User: Which surface of this chorismate mutase from an Acidimicrobiia bacterium does the minibinder cover?

Target: MTDTNKDTPAEMSVIRELRRGIDDIDREIVDLLAKRIELAVEIGRLKLQQGVDLRSPDREQGLLSVVRNEADRLGLDVDLVSSWFERILEYSRARQADALDLP

Starting binder: SEEEELEAAIRKFKEEVRKLRERIAEIIRRDGADSIAARARIALLRILIYELEDEIEILEEMLRRRRAARRRSS

Modelled complex:
């Protein structure tokens, strides 16, 4: 006979597994952001030693173009994802300035 | 020396790129390339790789200029 149970244990197990997968993705995003900041600070130090500007608007536009292309391939809102990375760039510059004692 | 420091940094960052590429390969082997989660993770790794390779190019140019200046001053 047909299964009449609601909220079966199998359905709840699938939901819990999906939720755990989301948690893992969130953790990875934060870890990658932290790694990105660490690398940016190290690169910034080397640039200062060589008298090279830490910021290049043209290179930042290149990065945002890659971000937009990846968002488009994933079917995500391109403008929204691009705005997330603009915030990441702002944060990265602030962390560089703090770590390198820049005004 | 600053030349030696640049050489070491370039090697380190190229190794970081290699590790990120290996991470992409592992995701594809373990989860397949088509899952939504895998595609999102791979996209984030590609963006970081692009940025690192762009920065490595800058460091390599700095190294080339320093080497050229040293040869002219000798």
């Amino acid at each position: 006979m047909t299964d009449t149970n609601k909220d079966t244990p199998a359905e709840m197990s699938v939901i819990r597994e999906l939720r755990r997968g989301i948690d893992d993705i969130d953790r990875e995003i934060v870890d990658l952001l932290a790694k990105r900041i660490e690398l940016a600070v190290e690169i910034g130090r080397l640039k200062l030693q060589q008298g090279v500007d830490l910021r290049s608007p043209d290179r930042e536009q290149g990065l945002l173009s890659v971000v937009r292309n990846e968002a488009d391939r994933l079917g995500l809102d391109v403008d929204l994802v691009s705005s997330w990375f603009e915030r990441i760039l702002e944060y990265s510059r602030a962390r560089q300035a703090d770590a390198l004692d820049l005004p | 020396s600053e030349e030696e420091e640049l050489e070491a940094a370039i090697r380190k960052f190229k190794e970081e790129v290699r590790k990120l590429r290996e991470r992409i390969a592992e995701i594809i082997r373990r989860d397949g390339a088509d899952s939504i989660a895998a595609r999102a993770r791979i996209a984030l790794l590609r963006i970081l790789i692009y940025e690192l390779e762009d920065e490595i190019e800058i460091l390599e140019e700095m190294l080339r200029r320093r080497r050229a200046a040293r040869r002219r001053s000798s």

Expert: Its two helices cover a helical face where the target's hydrophobic Leu32, Leu39, Ile43, Leu46 and Leu63 lie among charged residues such as Glu28, Arg36 and Arg59. All structures and binding effects here are computed, and none has been tested experimentally.

User: What happens when the binder takes R21K and A40G?

Expert: The design ranks better and becomes the running best. Position 21 has no steady target contact, and position 40 only grazes the target's Leu74 either way. Binder Arg39 now packs against Leu74, perhaps because glycine makes room.

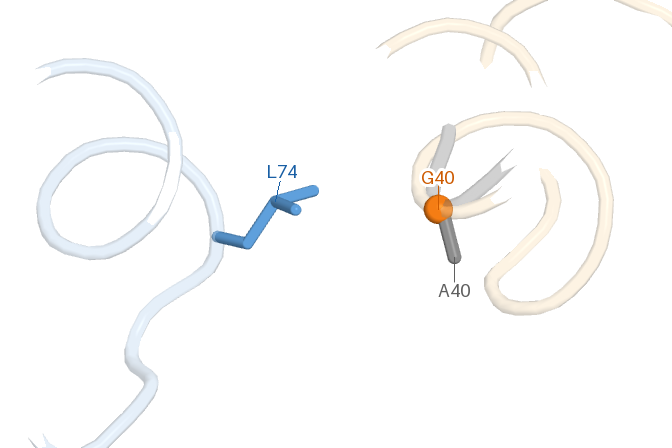
A40G near Leu74, with the old side chain gray, the new one orange and target residues blue. Throughout, dashed lines are the polar contacts of just the one model drawn; a bond that most other predictions lack is treated as absent in the text.

User: Building on that, what about F13Y, E55Q and L59Q?

Expert: They score far below the running best, with no reliable complex predicted. Previously, binder Phe13 and Leu59 both packed on the target's Leu46, and Glu55 paired with target Lys47. Added polarity may suit that hydrophobic patch poorly.

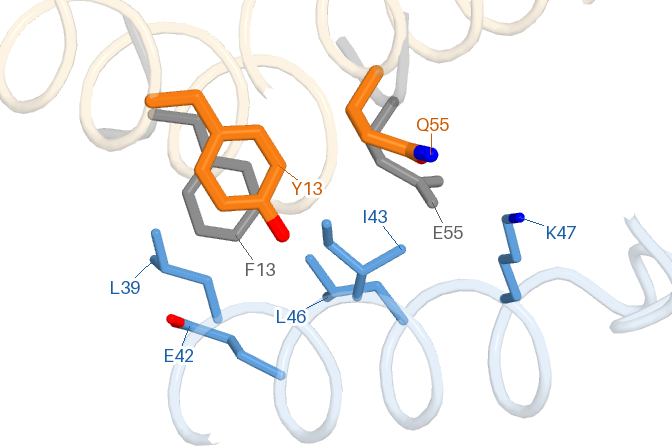
F13Y and E55Q with target Leu39, Glu42, Ile43, Leu46 and Lys47.

User: And L6V, L20F and E55S?

Expert: Together they are predicted to be neutral, and are not kept. Binder Phe20 gains packing on the target's Leu32 and Lys35, while Ser55 gives up the salt bridge to Lys47 and most contact with Ile43. Gains and losses may cancel.

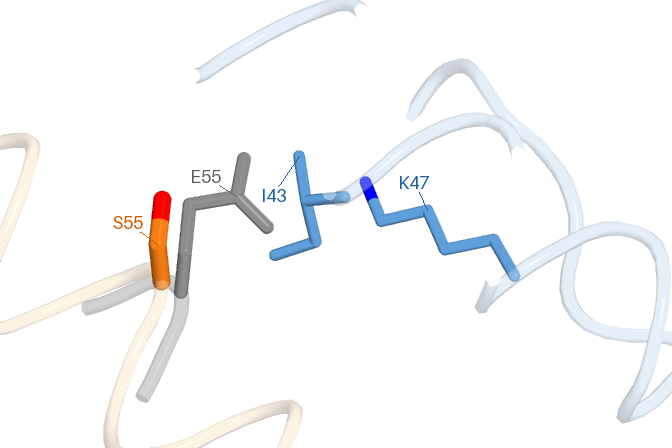
E55S beside target Ile43 and Lys47.

User: How do L6F and D54Q fare?

Expert: The design ranks worse. Binder Phe6 adds packing on the target's Leu46 and Gln50, but Gln54 trades a salt bridge with Arg59 for a backbone hydrogen bond. Binder Glu5 and Leu45 also lose packing, so the cause is unclear.

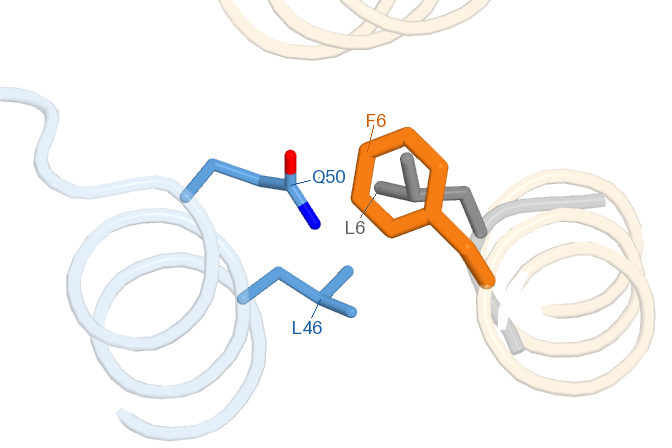
L6F beside target Leu46 and Gln50.

User: What about R41M, R66I and A68E?

Expert: This design is predicted to bind better and becomes the running best. Met41 keeps packing on the target's Glu28 without the salt bridge, Ile66 packs on target Gln50 instead of hydrogen bonding, and Glu68 has no steady contact. Nonpolar contact may serve these edges better than arginine does.

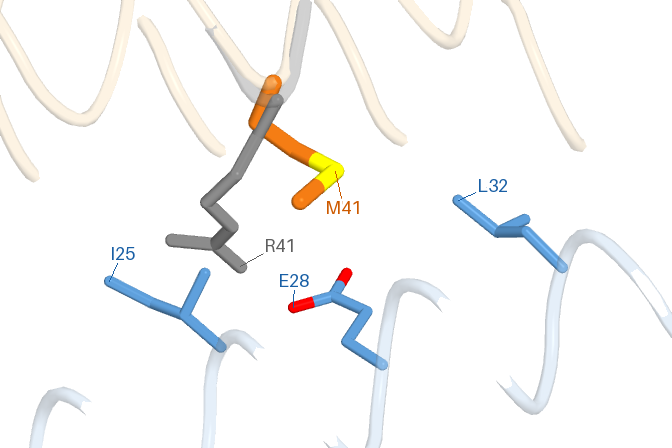
R41M with target Ile25, Glu28 and Leu32.

User: Then F13Y, M41R and M62I?

Expert: The combination is predicted to be deleterious. Tyr13 hydrogen bonds to the target's Glu42 and Arg41 regains its bridge to Glu28, but both give up packing on those residues. The shorter, branched Ile62 also loses target Leu46 and Lys47.

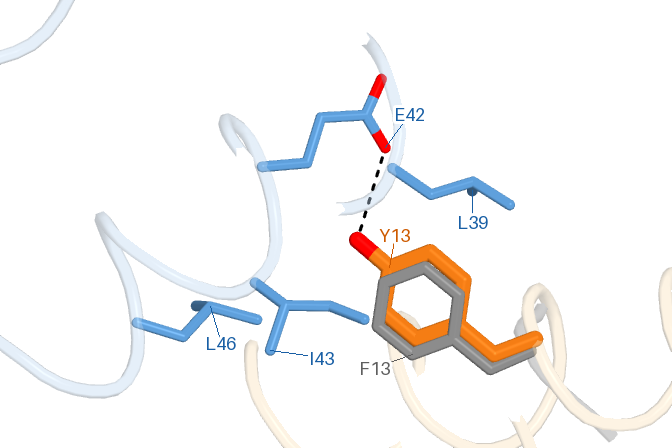
F13Y with target Leu39, Glu42, Ile43 and Leu46.

User: What do L20Y, D54Q and E55D do?

Expert: They score above the running best and are carried forward. Tyr20 reaches the target's Leu32, which leucine did not steadily touch. Gln54 hydrogen bonds to Arg59 in place of a salt bridge, and Asp55 stays on Ile43 while releasing Lys47. The new aromatic contact may help, though no design isolates it.

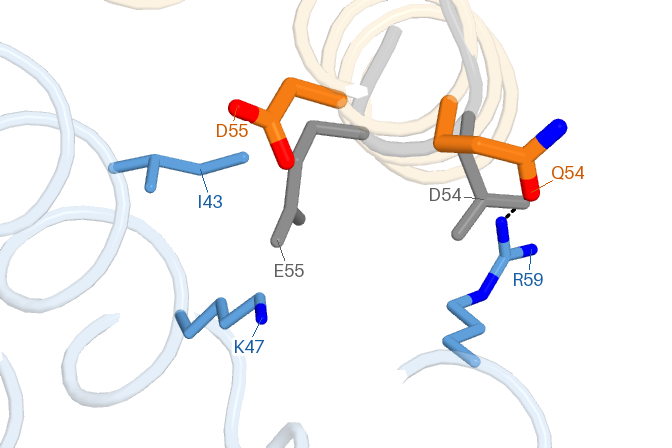
E55D and D54Q with target Ile43, Lys47 and Arg59.

User: How about K12W, M41R and I58E?

Expert: That design ranks worse. Trp12 packs on the target's Glu38 and Glu42 but cannot form lysine's salt bridges. Arg41 loses packing on target Ile25, and Glu58 exchanges contact with Ile43 for bridges to Lys47 and Arg59. Both designs restoring Arg41 fall behind, hinting that methionine fits better.

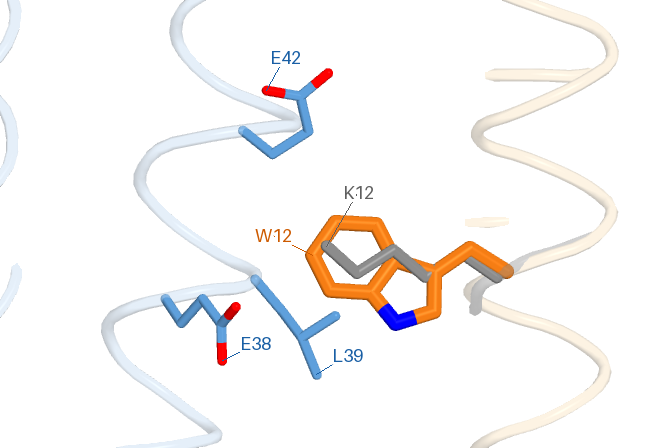
K12W with target Glu38, Leu39 and Glu42.

User: And R39A, E51Q and L59R?

Expert: They rank far worse, and no dependable pose emerges. The mutations remove the side chain resting on the target's Leu74, neutralize the partner of target Arg36, and put a charge where leucine met Ile43. Any could be responsible.

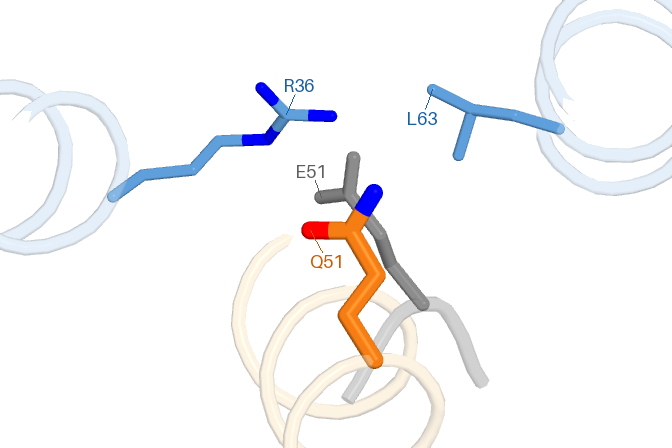
E51Q beside target Arg36 and Leu63.

User: What comes of K12R, F13L and I47T?

Expert: The design is predicted to bind far worse. Arg12 keeps both salt bridges but approaches the target's positive Lys35, and Leu13 loses Glu42. The small, polar Thr47 only brushes target Val67, Glu70 and Phe85, where isoleucine packed, probably leaving that pocket underfilled.

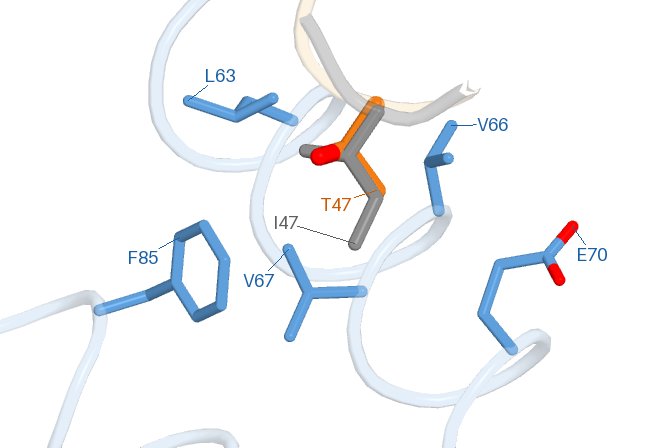
I47T with target Leu63, Val66, Val67, Glu70 and Phe85.

User: What about E5Q, Y50L and D55Y?

Expert: They score far below the running best. Gln5 preserves the hydrogen bond to the target's Gln49, and Tyr55 still packs on Ile43. Leu50 keeps only target Val66, losing Gly62 and Leu63, which suggests a broad ring covers this stretch better.

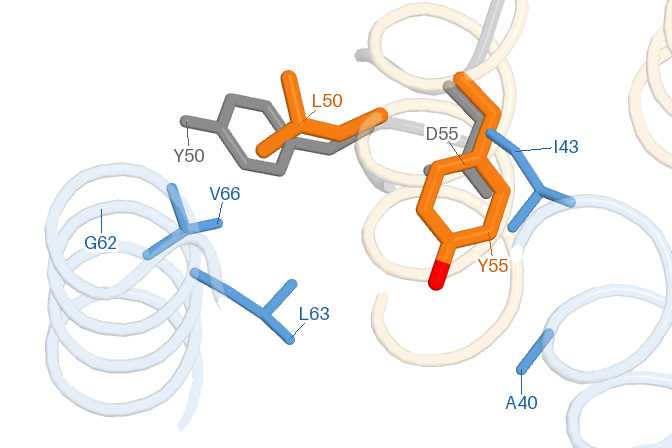
Y50L and D55Y with target Ala40, Ile43, Gly62, Leu63 and Val66.

User: And K12R, Y20H and I58E?

Expert: This design ranks level with the running best, which stays. Arg12 loses the bridge to the target's Glu38 and His20 hardly reaches Leu32, but Glu58 pairs with target Lys47 and Arg59, possibly compensating.

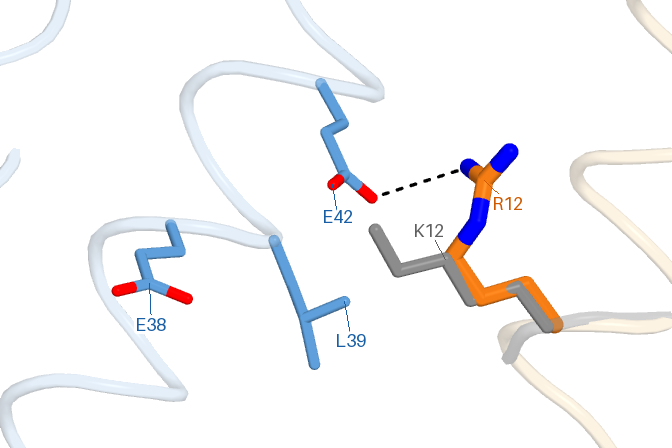
K12R with target Glu38, Leu39 and Glu42.

User: How do E5D and R23Y compare?

Expert: The pair is predicted to be neutral and is not adopted. The shorter Asp5 loses the hydrogen bond to the target's Gln49, while Tyr23 replaces a salt bridge to Glu28 with a hydrogen bond and packing. Both edge positions appear tolerant.

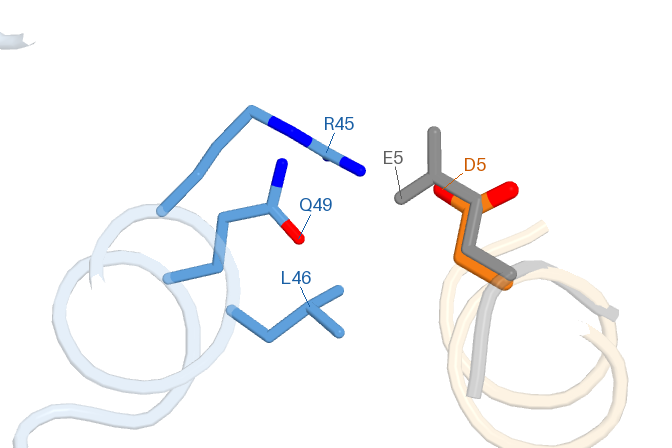
E5D with target Arg45, Leu46 and Gln49.

User: What about A9F and Q54E?

Expert: The design is predicted to bind worse. Phe9 packs on the target's Glu42 and Leu46, and Glu54 forms a salt bridge with Arg59. However, binder Glu2, Glu5 and Leu6 lose contacts, so the bulky ring may displace the start of the first helix.

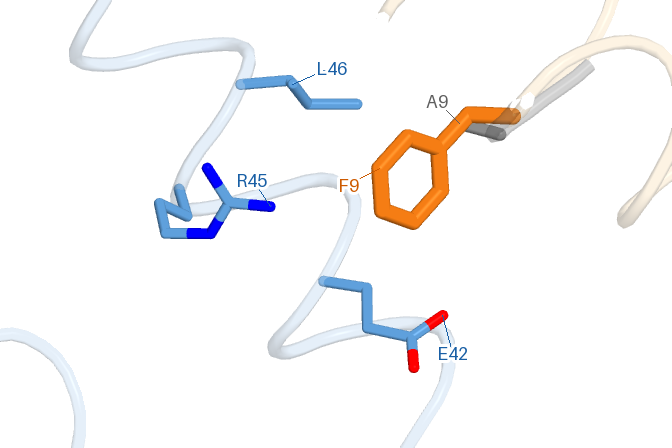
A9F with target Glu42, Arg45 and Leu46.

User: And F13L, L52I and I66N?

Expert: They rank far worse. Ile52 gains packing on the target's Leu39, but Leu13 again loses Glu42 and Asn66 scarcely touches Gln50. Both Leu13 designs fall steeply, consistent with a need for phenylalanine's larger surface.

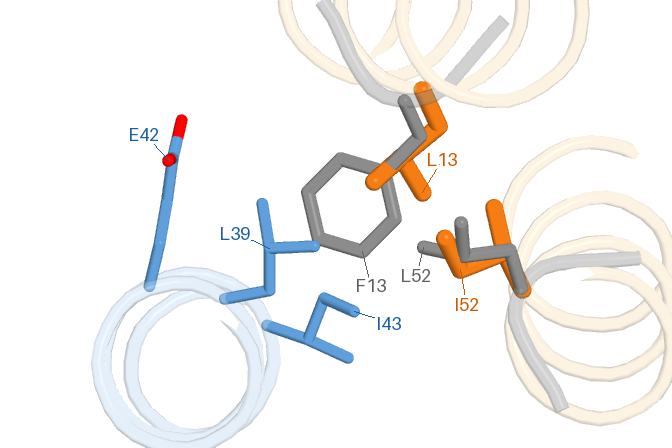
F13L and L52I with target Leu39, Glu42 and Ile43.

User: What happens with L6F, K12W and A33P?

Expert: The score is about unchanged, so the running best stands. Phe6 adds contact with the target's Gln50, Trp12 swaps salt bridges for packing, and loop residue Pro33 has no steady contact. Neither aromatic seems necessarily harmful, despite their earlier showings.

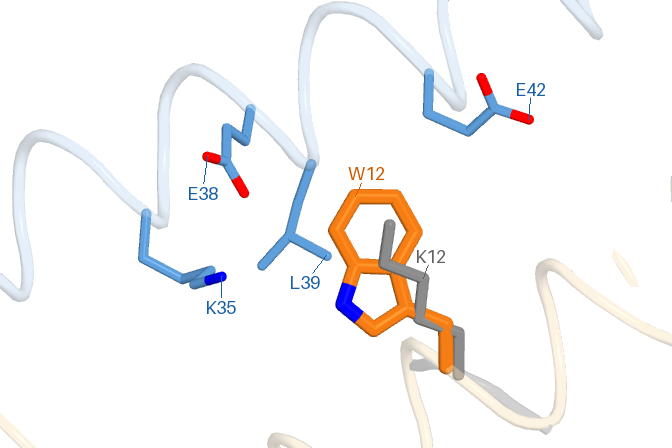
K12W with target Lys35, Glu38, Leu39 and Glu42.

User: How about Y20L, Q54D and D55L?

Expert: They are predicted to be strongly deleterious, yielding no trustworthy pose. The replaced residues contacted the target's Leu32, Arg59 and Ile43. Leu20 and Asp54 both belonged to earlier running bests, which casts suspicion on Leu55 without proving it responsible.

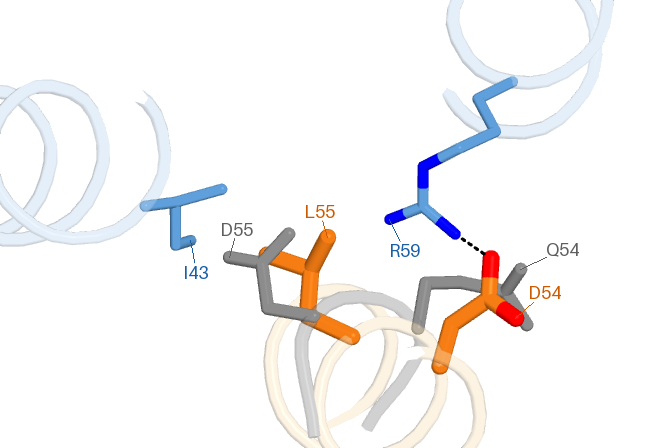
D55L and Q54D with target Ile43 and Arg59.

User: And L6K with E16D?

Expert: The design scores far below the running best. Lys6 keeps the target's Leu46 and adds hydrogen bonds to Gln49 and Gln50, while Asp16 trades packing on Lys35 and Leu39 for a salt bridge to Lys35. Lost packing may matter, but the contacts hardly explain so large a drop.

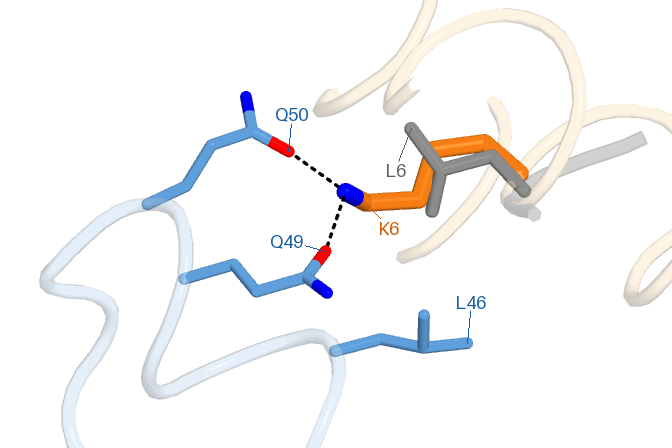
L6K with target Leu46, Gln49 and Gln50.

User: What about F13D, M41H and I47H?

Expert: They rank far worse, with no credible complex. Charged or polar groups replace the hydrophobic side chains that covered the target's Leu39, Ile25 and Phe85, and burying such groups is probably costly.

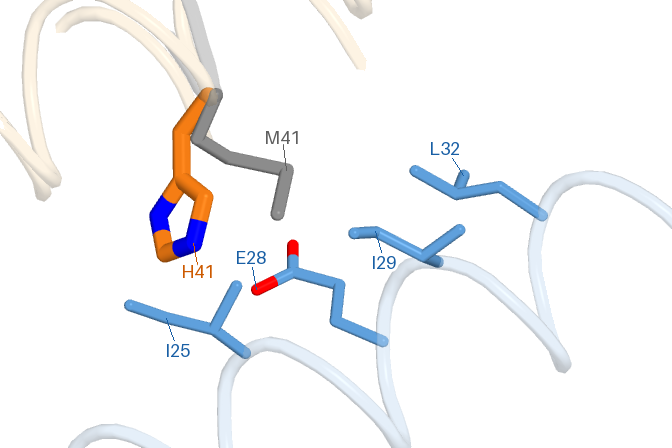
M41H, laid onto the earlier design's pose, with target Ile25, Glu28, Ile29 and Leu32.

User: Which design is best overall?

Expert: The one carrying L20Y, R21K, A40G, R41M, D54Q, E55D, R66I and A68E. It ranks far better than the start, with a confidently predicted interface.

Final binder: SEEEELEAAIRKFKEEVRKYKERIAEIIRRDGADSIAARGMIALLRILIYELEQDIEILEEMLRRIREARRRSS

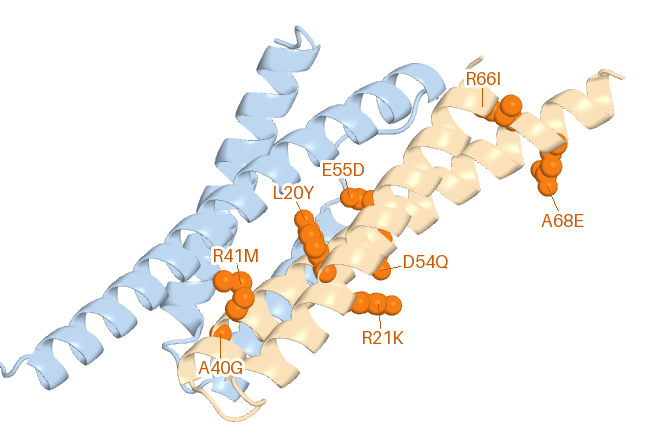
The final complex, with the target pale blue, the binder pale orange and mutated side chains as orange spheres.

User: So what does this target want from a binder?

Expert: The predictions favor a hydrophobic center: binder Phe13 on target Leu39 and Ile43, Ile47 against Val67 and Phe85, Tyr50 across Gly62, Leu63 and Val66, and Leu59 on Ile43. Around it they favor an aromatic at binder position 20, nonpolar side chains at 41, 62 and 66, a small polar residue at 55, and keeping Glu51 opposite target Arg36. Binder positions 5, 12 and 23 appear more forgiving.

They argue against shrinking the central side chains or making them more polar, adding bulk at 9 or 55, and assuming that an extra salt bridge repays lost packing. Because the mutations come in groups, each single-position preference remains an inference.